Biochemist: The target is antibiotic biosynthesis monooxygenase from Actinomycetes: MFAVTRLRVPEDDVPAFTAAVDALLAALAARPGHRGGDVGRCVDDPALWALVTRWDGVGAYRRALSAAEVKIAGAPVWVHALDEPGVYDPI

The starting nanobody, numbered sequentially, is: QVQLQESGGGLEQPGGSLRLSCATSGVTVSDYDIGWYRQAPGKQRELVATFYISGGIEYADFVEGRFTISRDNAKNTVYLQMNGLRPEDTAVYYCHASKPFPGGTGMYVYWGQGTQVTVSS

A model of the two together, with the target as the first chain:
């Protein structure tokens, strides 16, 4: 499965955001069932970003989000996130 | 607006006791993973004890039965009873609340400002 989190990041926040998302990706990569992750900036809207992560299953992703290290690293990232559905089963 | 306010920290002797309180506003306590983390100088922040949304409780291994988490849902307050204090328990203790986004992609995460606990050596 994969999760897509879209985020709106003001330009002034970008340096702190990029450091925080790097720490979050590292924390997620240490969790059981992690299969990959990437972060990107929208070409057509520079304030819009996407965080994509892949997992063995929804359960692995949900357990990863609940881990203390992920909660600590994720807090400065999730403050930018759009509140929308983003958990997908691949076809 | 979610706010978390810790109180009850202070200076104690080894073997002593403290009771930490976290007054919450803007949350219904039972809707969150809610509890206590700590951070000692030069160390990473670490879990101490938490309630889970699922109704479970977790204690870190170093607690070794010495601390008890409790809550009063009517007062929106979470407590940490700390007994048998040791110098290694010296840290800033933070109240923490989190819950998943409805879309399942991330979490709302909230921290208090922290309360200092110091156990003399």
């Amino acid at each position: 499965m994969f999760a897509v989190t879209r985020l709106r990041v003001p330009e002034d926040d970008v340096p702190a955001f990029t450091a925080a998302v790097d720490a979050l990706l590292a924390a997620l990569a240490a969790r059981p069932g992690h299969r990959g992750g990437d972060v990107g900036r929208c070409v057509d809207d520079p304030a819009l970003w996407a965080l994509v992560t892949r997992w063995d299953g929804v359960g692995a992703y949900r357990r990863a989000l609940s881990a203390a290290e992920v909660k600590i690293a994720g807090a400065p990232v999730w403050v930018h996130a759009l509140d929308e559905p983003g958990v997908y089963d691949p076809i | 607006q979610v706010q978390l306010q810790e109180s009850g920290g202070g200076l104690e002797q080894p073997g002593g006791s403290l009771r930490l309180s976290c007054a919450t506003s803007g949350v219904t306590v039972s809707d969150y993973d809610i509890g206590w983390y700590r951070q000692a100088p030069g160390k990473q922040r670490e879990l101490v004890a938490t309630f889970y949304i699922s109704g479970g409780i977790e204690y870190a291994d170093f607690v070794e039965g010495r601390f008890t988490i409790s809550r009063d849902n009517a007062k929106n307050t979470v407590y940490l009873q700390m007994n048998g204090l040791r110098p290694e328990d010296t840290a800033v203790y933070y109240c923490h609340a989190s819950k998943p986004f409805p879309g399942g992609t991330g979490m709302y995460v909230y921290w208090g400002q922290g309360t200092q606990v110091t156990v003399s050596s």

Structural biologist: All structures and outcomes here are computed, and none has been checked by experiment.

Biochemist: What does Y108I do in the binder's CDR3?

Structural biologist: Y108 hydrogen-bonds to target D83. The change is predicted to boost binding, so this variant becomes the template. I108 has no stable contact, but binder D33, T105 and G106 gain hydrogen bonds to target S66, T5 and Y61, while M107 leaves target K71. Perhaps the loop settles better without the tyrosine.

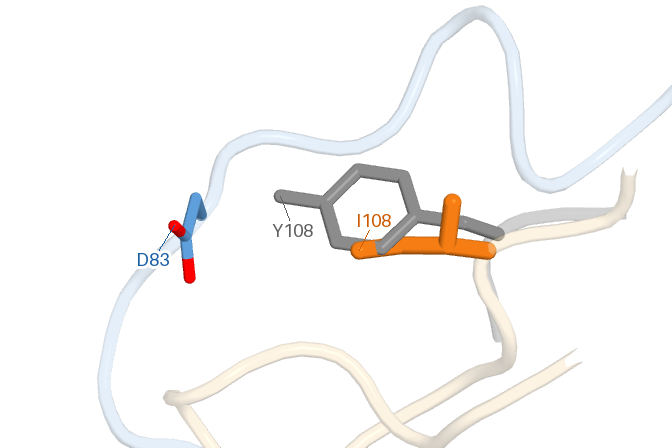
Y108I near target D83, with the old side chain gray, the new one orange and target residues blue. These views use one predicted model apiece and draw its polar contacts as dashes; some don't hold up in repeat predictions, and the text doesn't count them.

Biochemist: And K99A+G103S, in the same loop?

Structural biologist: K99 has no lasting contact, while G103 hydrogen-bonds backbone to backbone with target G86. Predicted binding is weaker. S103 bonds to target D83 and E84 instead, and binder T105 loses a bond to T5. The G86 pairing may matter more than the new bonds, though K99A could also contribute.

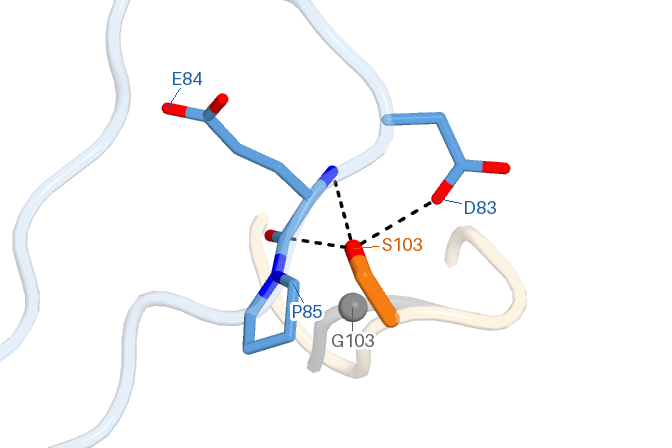
G103S with target D83, E84 and P85.

Biochemist: What about M107W?

Structural biologist: M107 rests against L65 on a target helix. This variant ranks far worse, and no reliable binding arrangement emerges. The bulky ring may be hard to accommodate in this template.

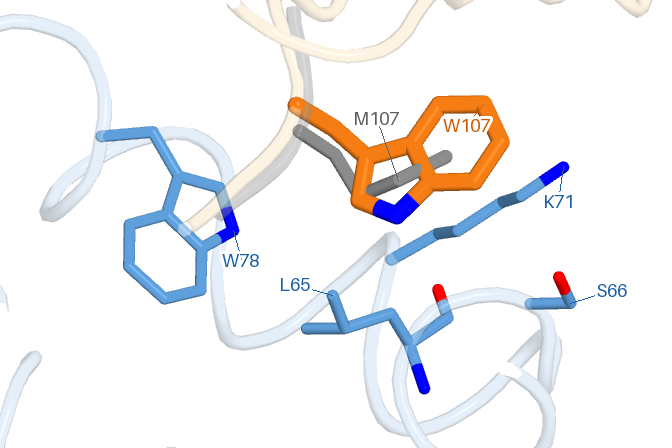
M107W with target L65, S66, K71 and W78.

Biochemist: How does P100Q fare?

Structural biologist: P100 only grazes target R62, yet the change is predicted to destabilize the complex greatly. There is no dependable pose to inspect, but proline's rigidity plausibly helps shape CDR3.

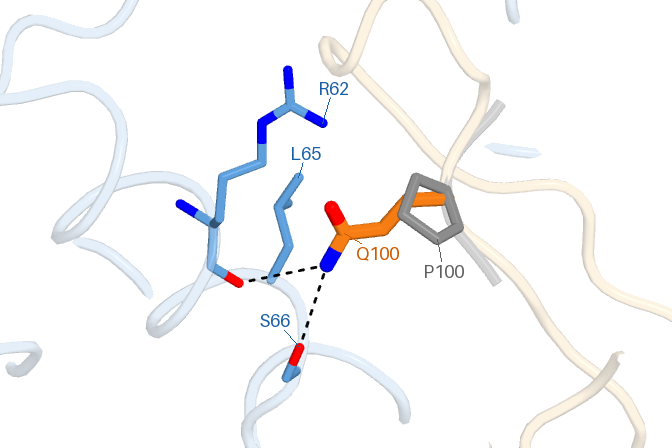
P100Q with target R62, L65 and S66.

Biochemist: What happens with G106D?

Structural biologist: G106's backbone hydrogen-bonds to target Y61. Predicted binding is much weaker, and the nanobody cannot be placed with confidence. A charged side chain may fit poorly against this largely hydrophobic patch.

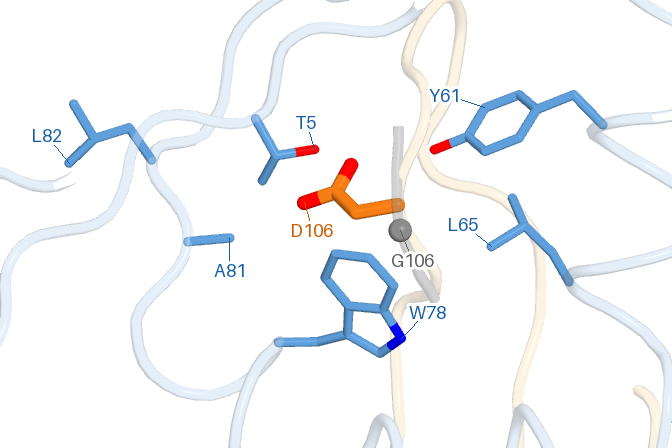
G106D with target T5, Y61, L65, W78, A81 and L82.

Biochemist: And V109Q, further along CDR3?

Structural biologist: V109 leans on helical target residue A75. The variant ranks better and becomes the template. Q109 keeps that contact, lies against K71 and hydrogen-bonds to its backbone, probably thanks to its longer reach and amide tip. That apparently outweighs losing the contacts of binder D33 with S66 and W111 with I72.

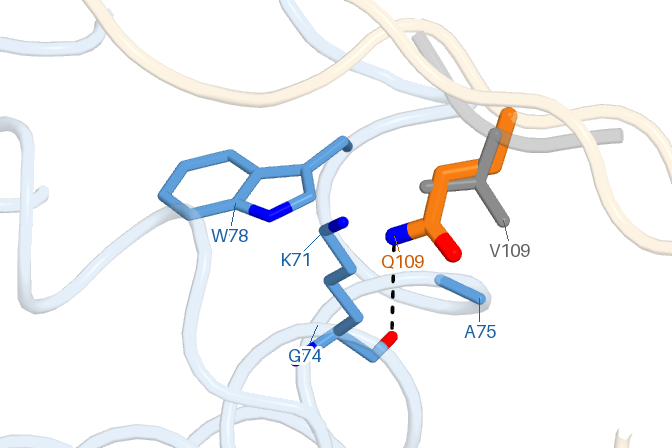
V109Q with target K71, G74, A75 and W78.

Biochemist: What about S98G+G103L?

Structural biologist: S98 hydrogen-bonds to target K71, and G103 pairs with G86. Together the changes are predicted to diminish binding. G98 has no firm contact, L103 merely brushes target E84, P85 and G86, and binder P102 slips off D83. Either lost hydrogen bond could be responsible.

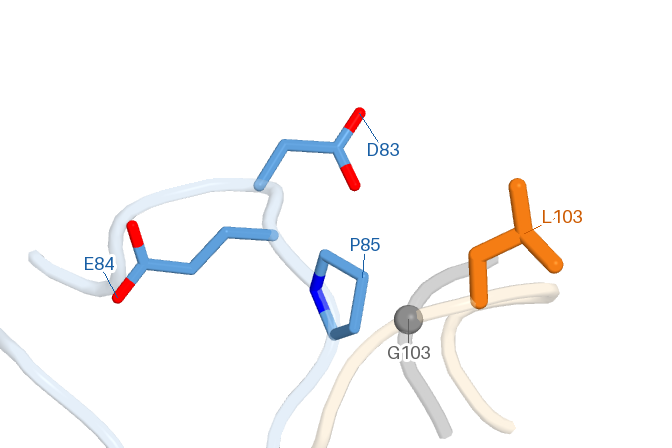
G103L with target D83, E84 and P85.

Biochemist: And S98G+M107Q?

Structural biologist: S98 holds target K71, and M107 sits on L65. This pair ranks far worse. The nanobody adopts a different pose in which neither new residue keeps a contact. Removing a hydroxyl and a hydrophobic contact together may loosen its hold on this helical region.

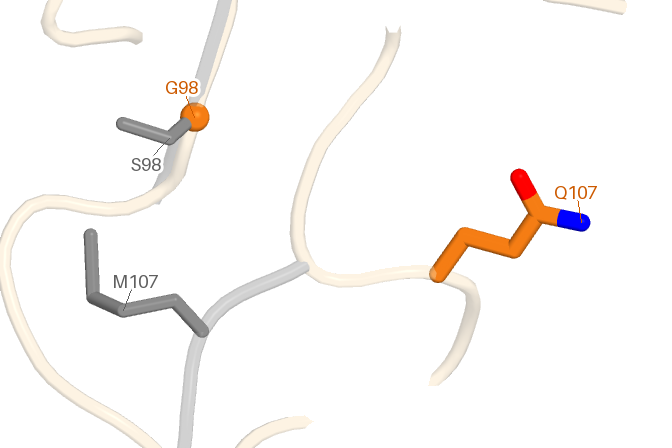
M107Q and S98G, with the old binder overlaid on the new pose and no target residue close enough to draw.

Biochemist: What does M107W do now that the template has Q109?

Structural biologist: M107 still contacts target L65. Predicted binding is weaker, so the template stays. This time there is a pose: W107 nestles against L65, K71 and W78 and hydrogen-bonds to L65's backbone. Binder F101 gains W78 but loses D83, and G106 releases Y61. The ring seems to fit at a cost to the rest of the loop.

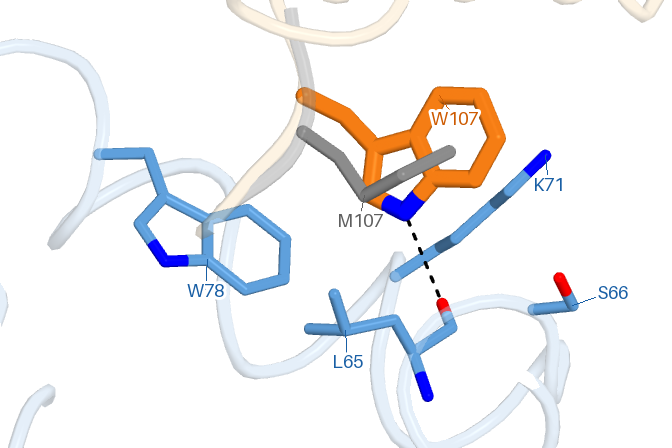
M107W with target L65, S66, K71 and W78.

Biochemist: And P102K+M107W?

Structural biologist: P102 rests on target D83, and M107 on L65. The pair is predicted to stabilize the complex, and both changes enter the template. W107 makes the same contacts as before, while K102's backbone hydrogen-bonds to D83. Binder F101 and T105 engage W78, although contacts with T5 and Y61 are lost.

Since M107W alone ranks worse, P102K makes the difference alongside tryptophan. Replacing proline frees a backbone NH and relaxes the loop, which may matter more than lysine's charge. No variant shows whether P102K helps by itself.

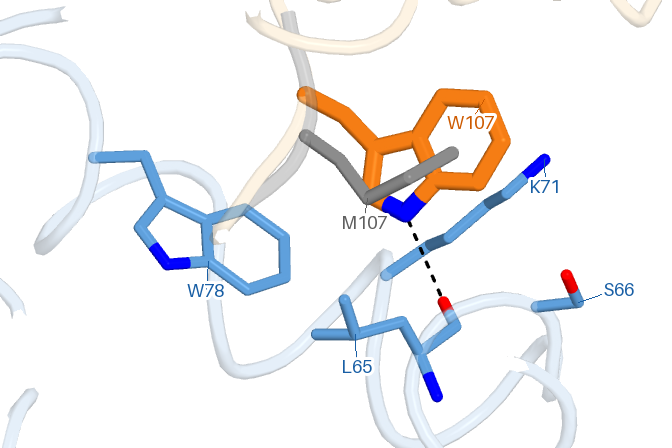
M107W, in the variant with P102K, beside target L65, S66, K71 and W78.

Biochemist: What about G106F?

Structural biologist: G106 now just skims target L65 and W78. The change is predicted to diminish binding sharply. F106 contacts W78 and A81, but binder F101 loses those same partners and K102 loses its D83 bond. The new ring appears to displace the existing one. As aspartate also ranks far worse here, space may matter more than polarity.

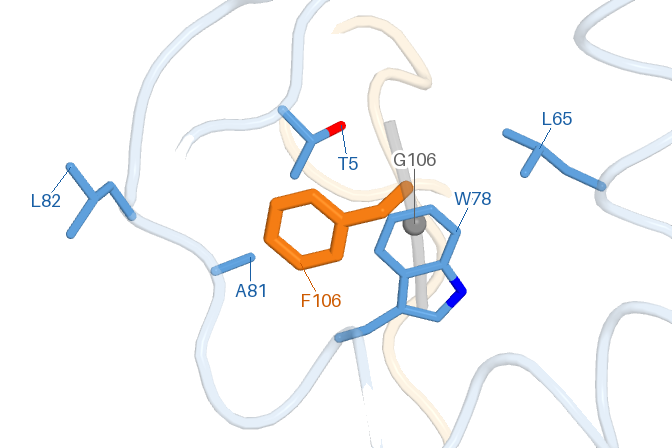
G106F with target T5, L65, W78, A81 and L82.

Biochemist: How does T105S compare?

Structural biologist: T105 lies against target G86, and its backbone hydrogen-bonds to W78. Predicted binding is far weaker. Serine keeps the W78 bond but loses the G86 contact, and binder G103's pairing with G86 goes too. Threonine's methyl group probably braces this stretch against the target loop.

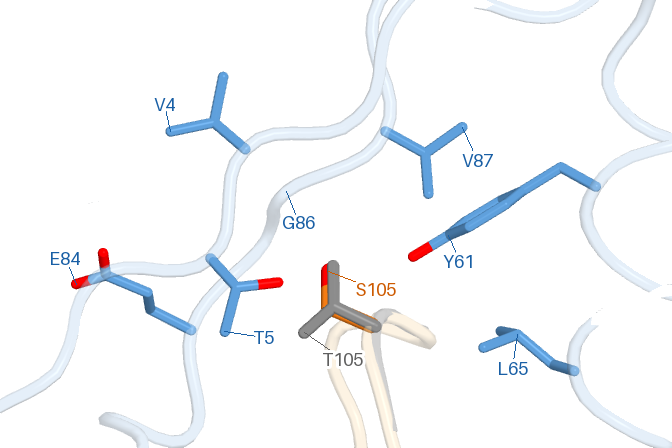
T105S with target V4, T5, Y61, L65, E84, G86 and V87.

Biochemist: And G104I?

Structural biologist: G104 lightly touches target Y61, L65 and V87. The variant ranks much worse and yields no trustworthy pose. The turn may need glycine's flexibility, or lack room for a branched side chain.

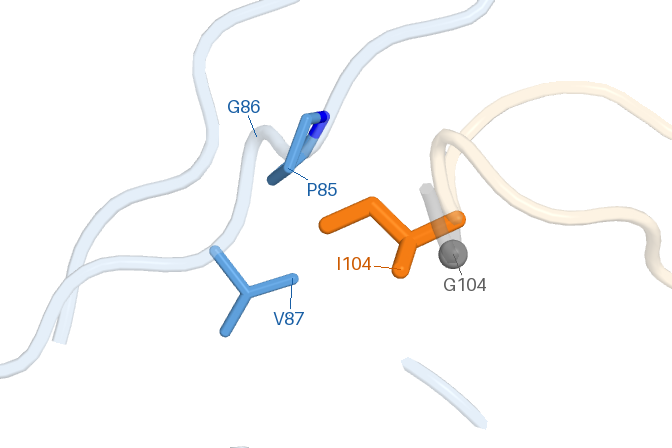
G104I with target P85, G86 and V87.

Biochemist: What does G103I do?

Structural biologist: G103's backbone now bonds to both target D83 and G86. The change is predicted to destabilize the complex severely. I103 contacts E84 and P85 but makes neither bond. Binder K102 also loses its D83 bond, and F101 and T105 let go of W78, suggesting that the disturbance spreads along the loop.

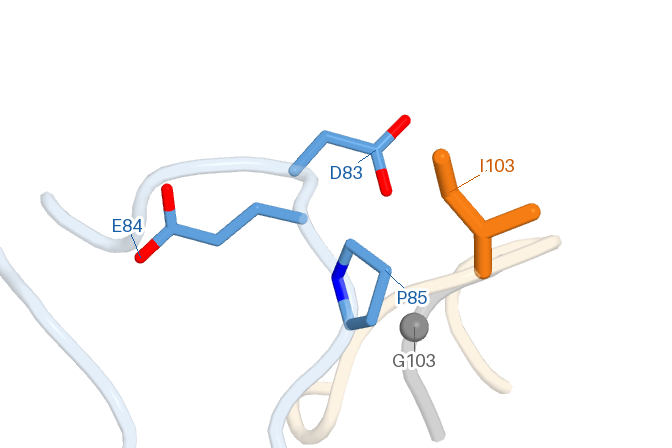
G103I with target D83, E84 and P85.

Biochemist: What about G106L+W107T?

Structural biologist: G106 grazes target L65 and W78, while W107 bonds to L65 and fits against L65, K71 and W78. Predicted binding is much weaker, with no convincing pose. Crowding at 106 and loss of the large ring are both plausible causes, and this variant cannot separate them.

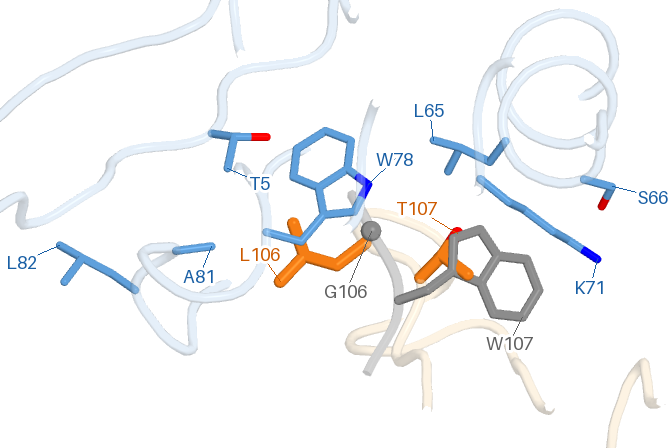
W107T and G106L with target T5, L65, S66, K71, W78, A81 and L82.

Biochemist: And G103K?

Structural biologist: G103 supplies the backbone bonds to target D83 and G86. This variant ranks far worse. K103 lies along D83, E84 and P85 without forming a salt bridge. Binder G104 and T105 find new hydrogen bonds, but G103's are gone, along with the hold of K102 on D83 and of F101 and T105 on W78. Every replacement tried at 103 loses the G86 pairing, which suggests it depends on glycine.

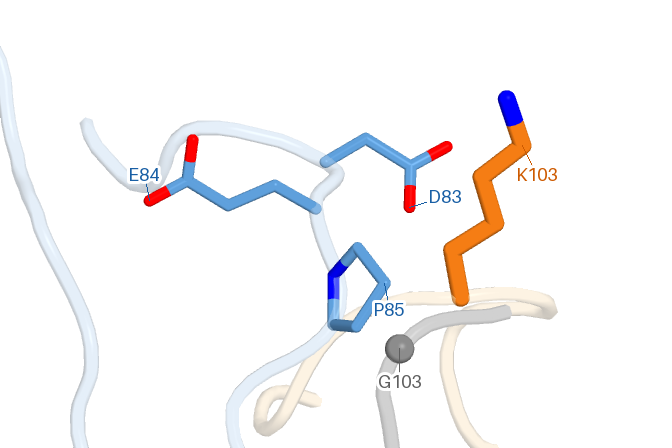
G103K with target D83, E84 and P85.

Biochemist: Which design is best overall?

Structural biologist: The template carrying P102K+M107W+Y108I+V109Q ranks far better than the start and has a confidently predicted interface: QVQLQESGGGLEQPGGSLRLSCATSGVTVSDYDIGWYRQAPGKQRELVATFYISGGIEYADFVEGRFTISRDNAKNTVYLQMNGLRPEDTAVYYCHASKPFKGGTGWIQYWGQGTQVTVSS

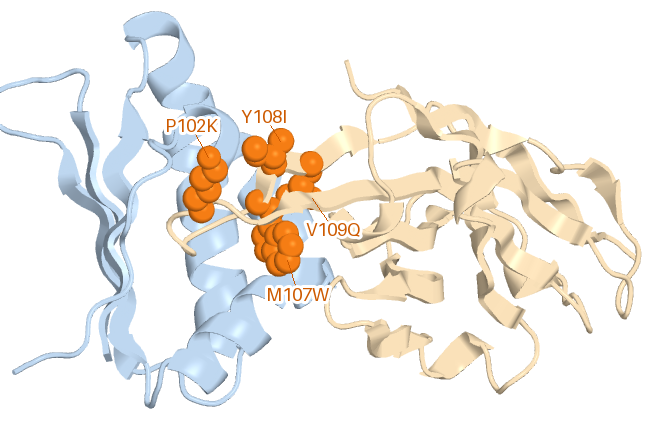
The whole final complex, with the target pale blue, the binder pale orange and side chains that differ from the start as orange spheres.

Biochemist: What does this target want from a binder?

Structural biologist: The predictions favor a CDR3 that spans the target's helical surface and its D83–G86 loop. Target K71 is a hub, forming a salt bridge with binder D33 in CDR1 and hydrogen bonds with S98's hydroxyl and Q109's amide. Aromatic F101 and W107 cover target W78, with A81 and L65 alongside, while framework Y37 and L47 provide hydrophobic contact at A68. The target loop is held largely through the binder's backbone at 102 and 103, supported by threonine at 105.

They also favor keeping proline at 100 and glycine at 103, 104 and 106, with isoleucine over tyrosine at 108. The things to avoid are side chains at those glycines, trimming T105 to serine, and tryptophan at 107 while proline remains at 102.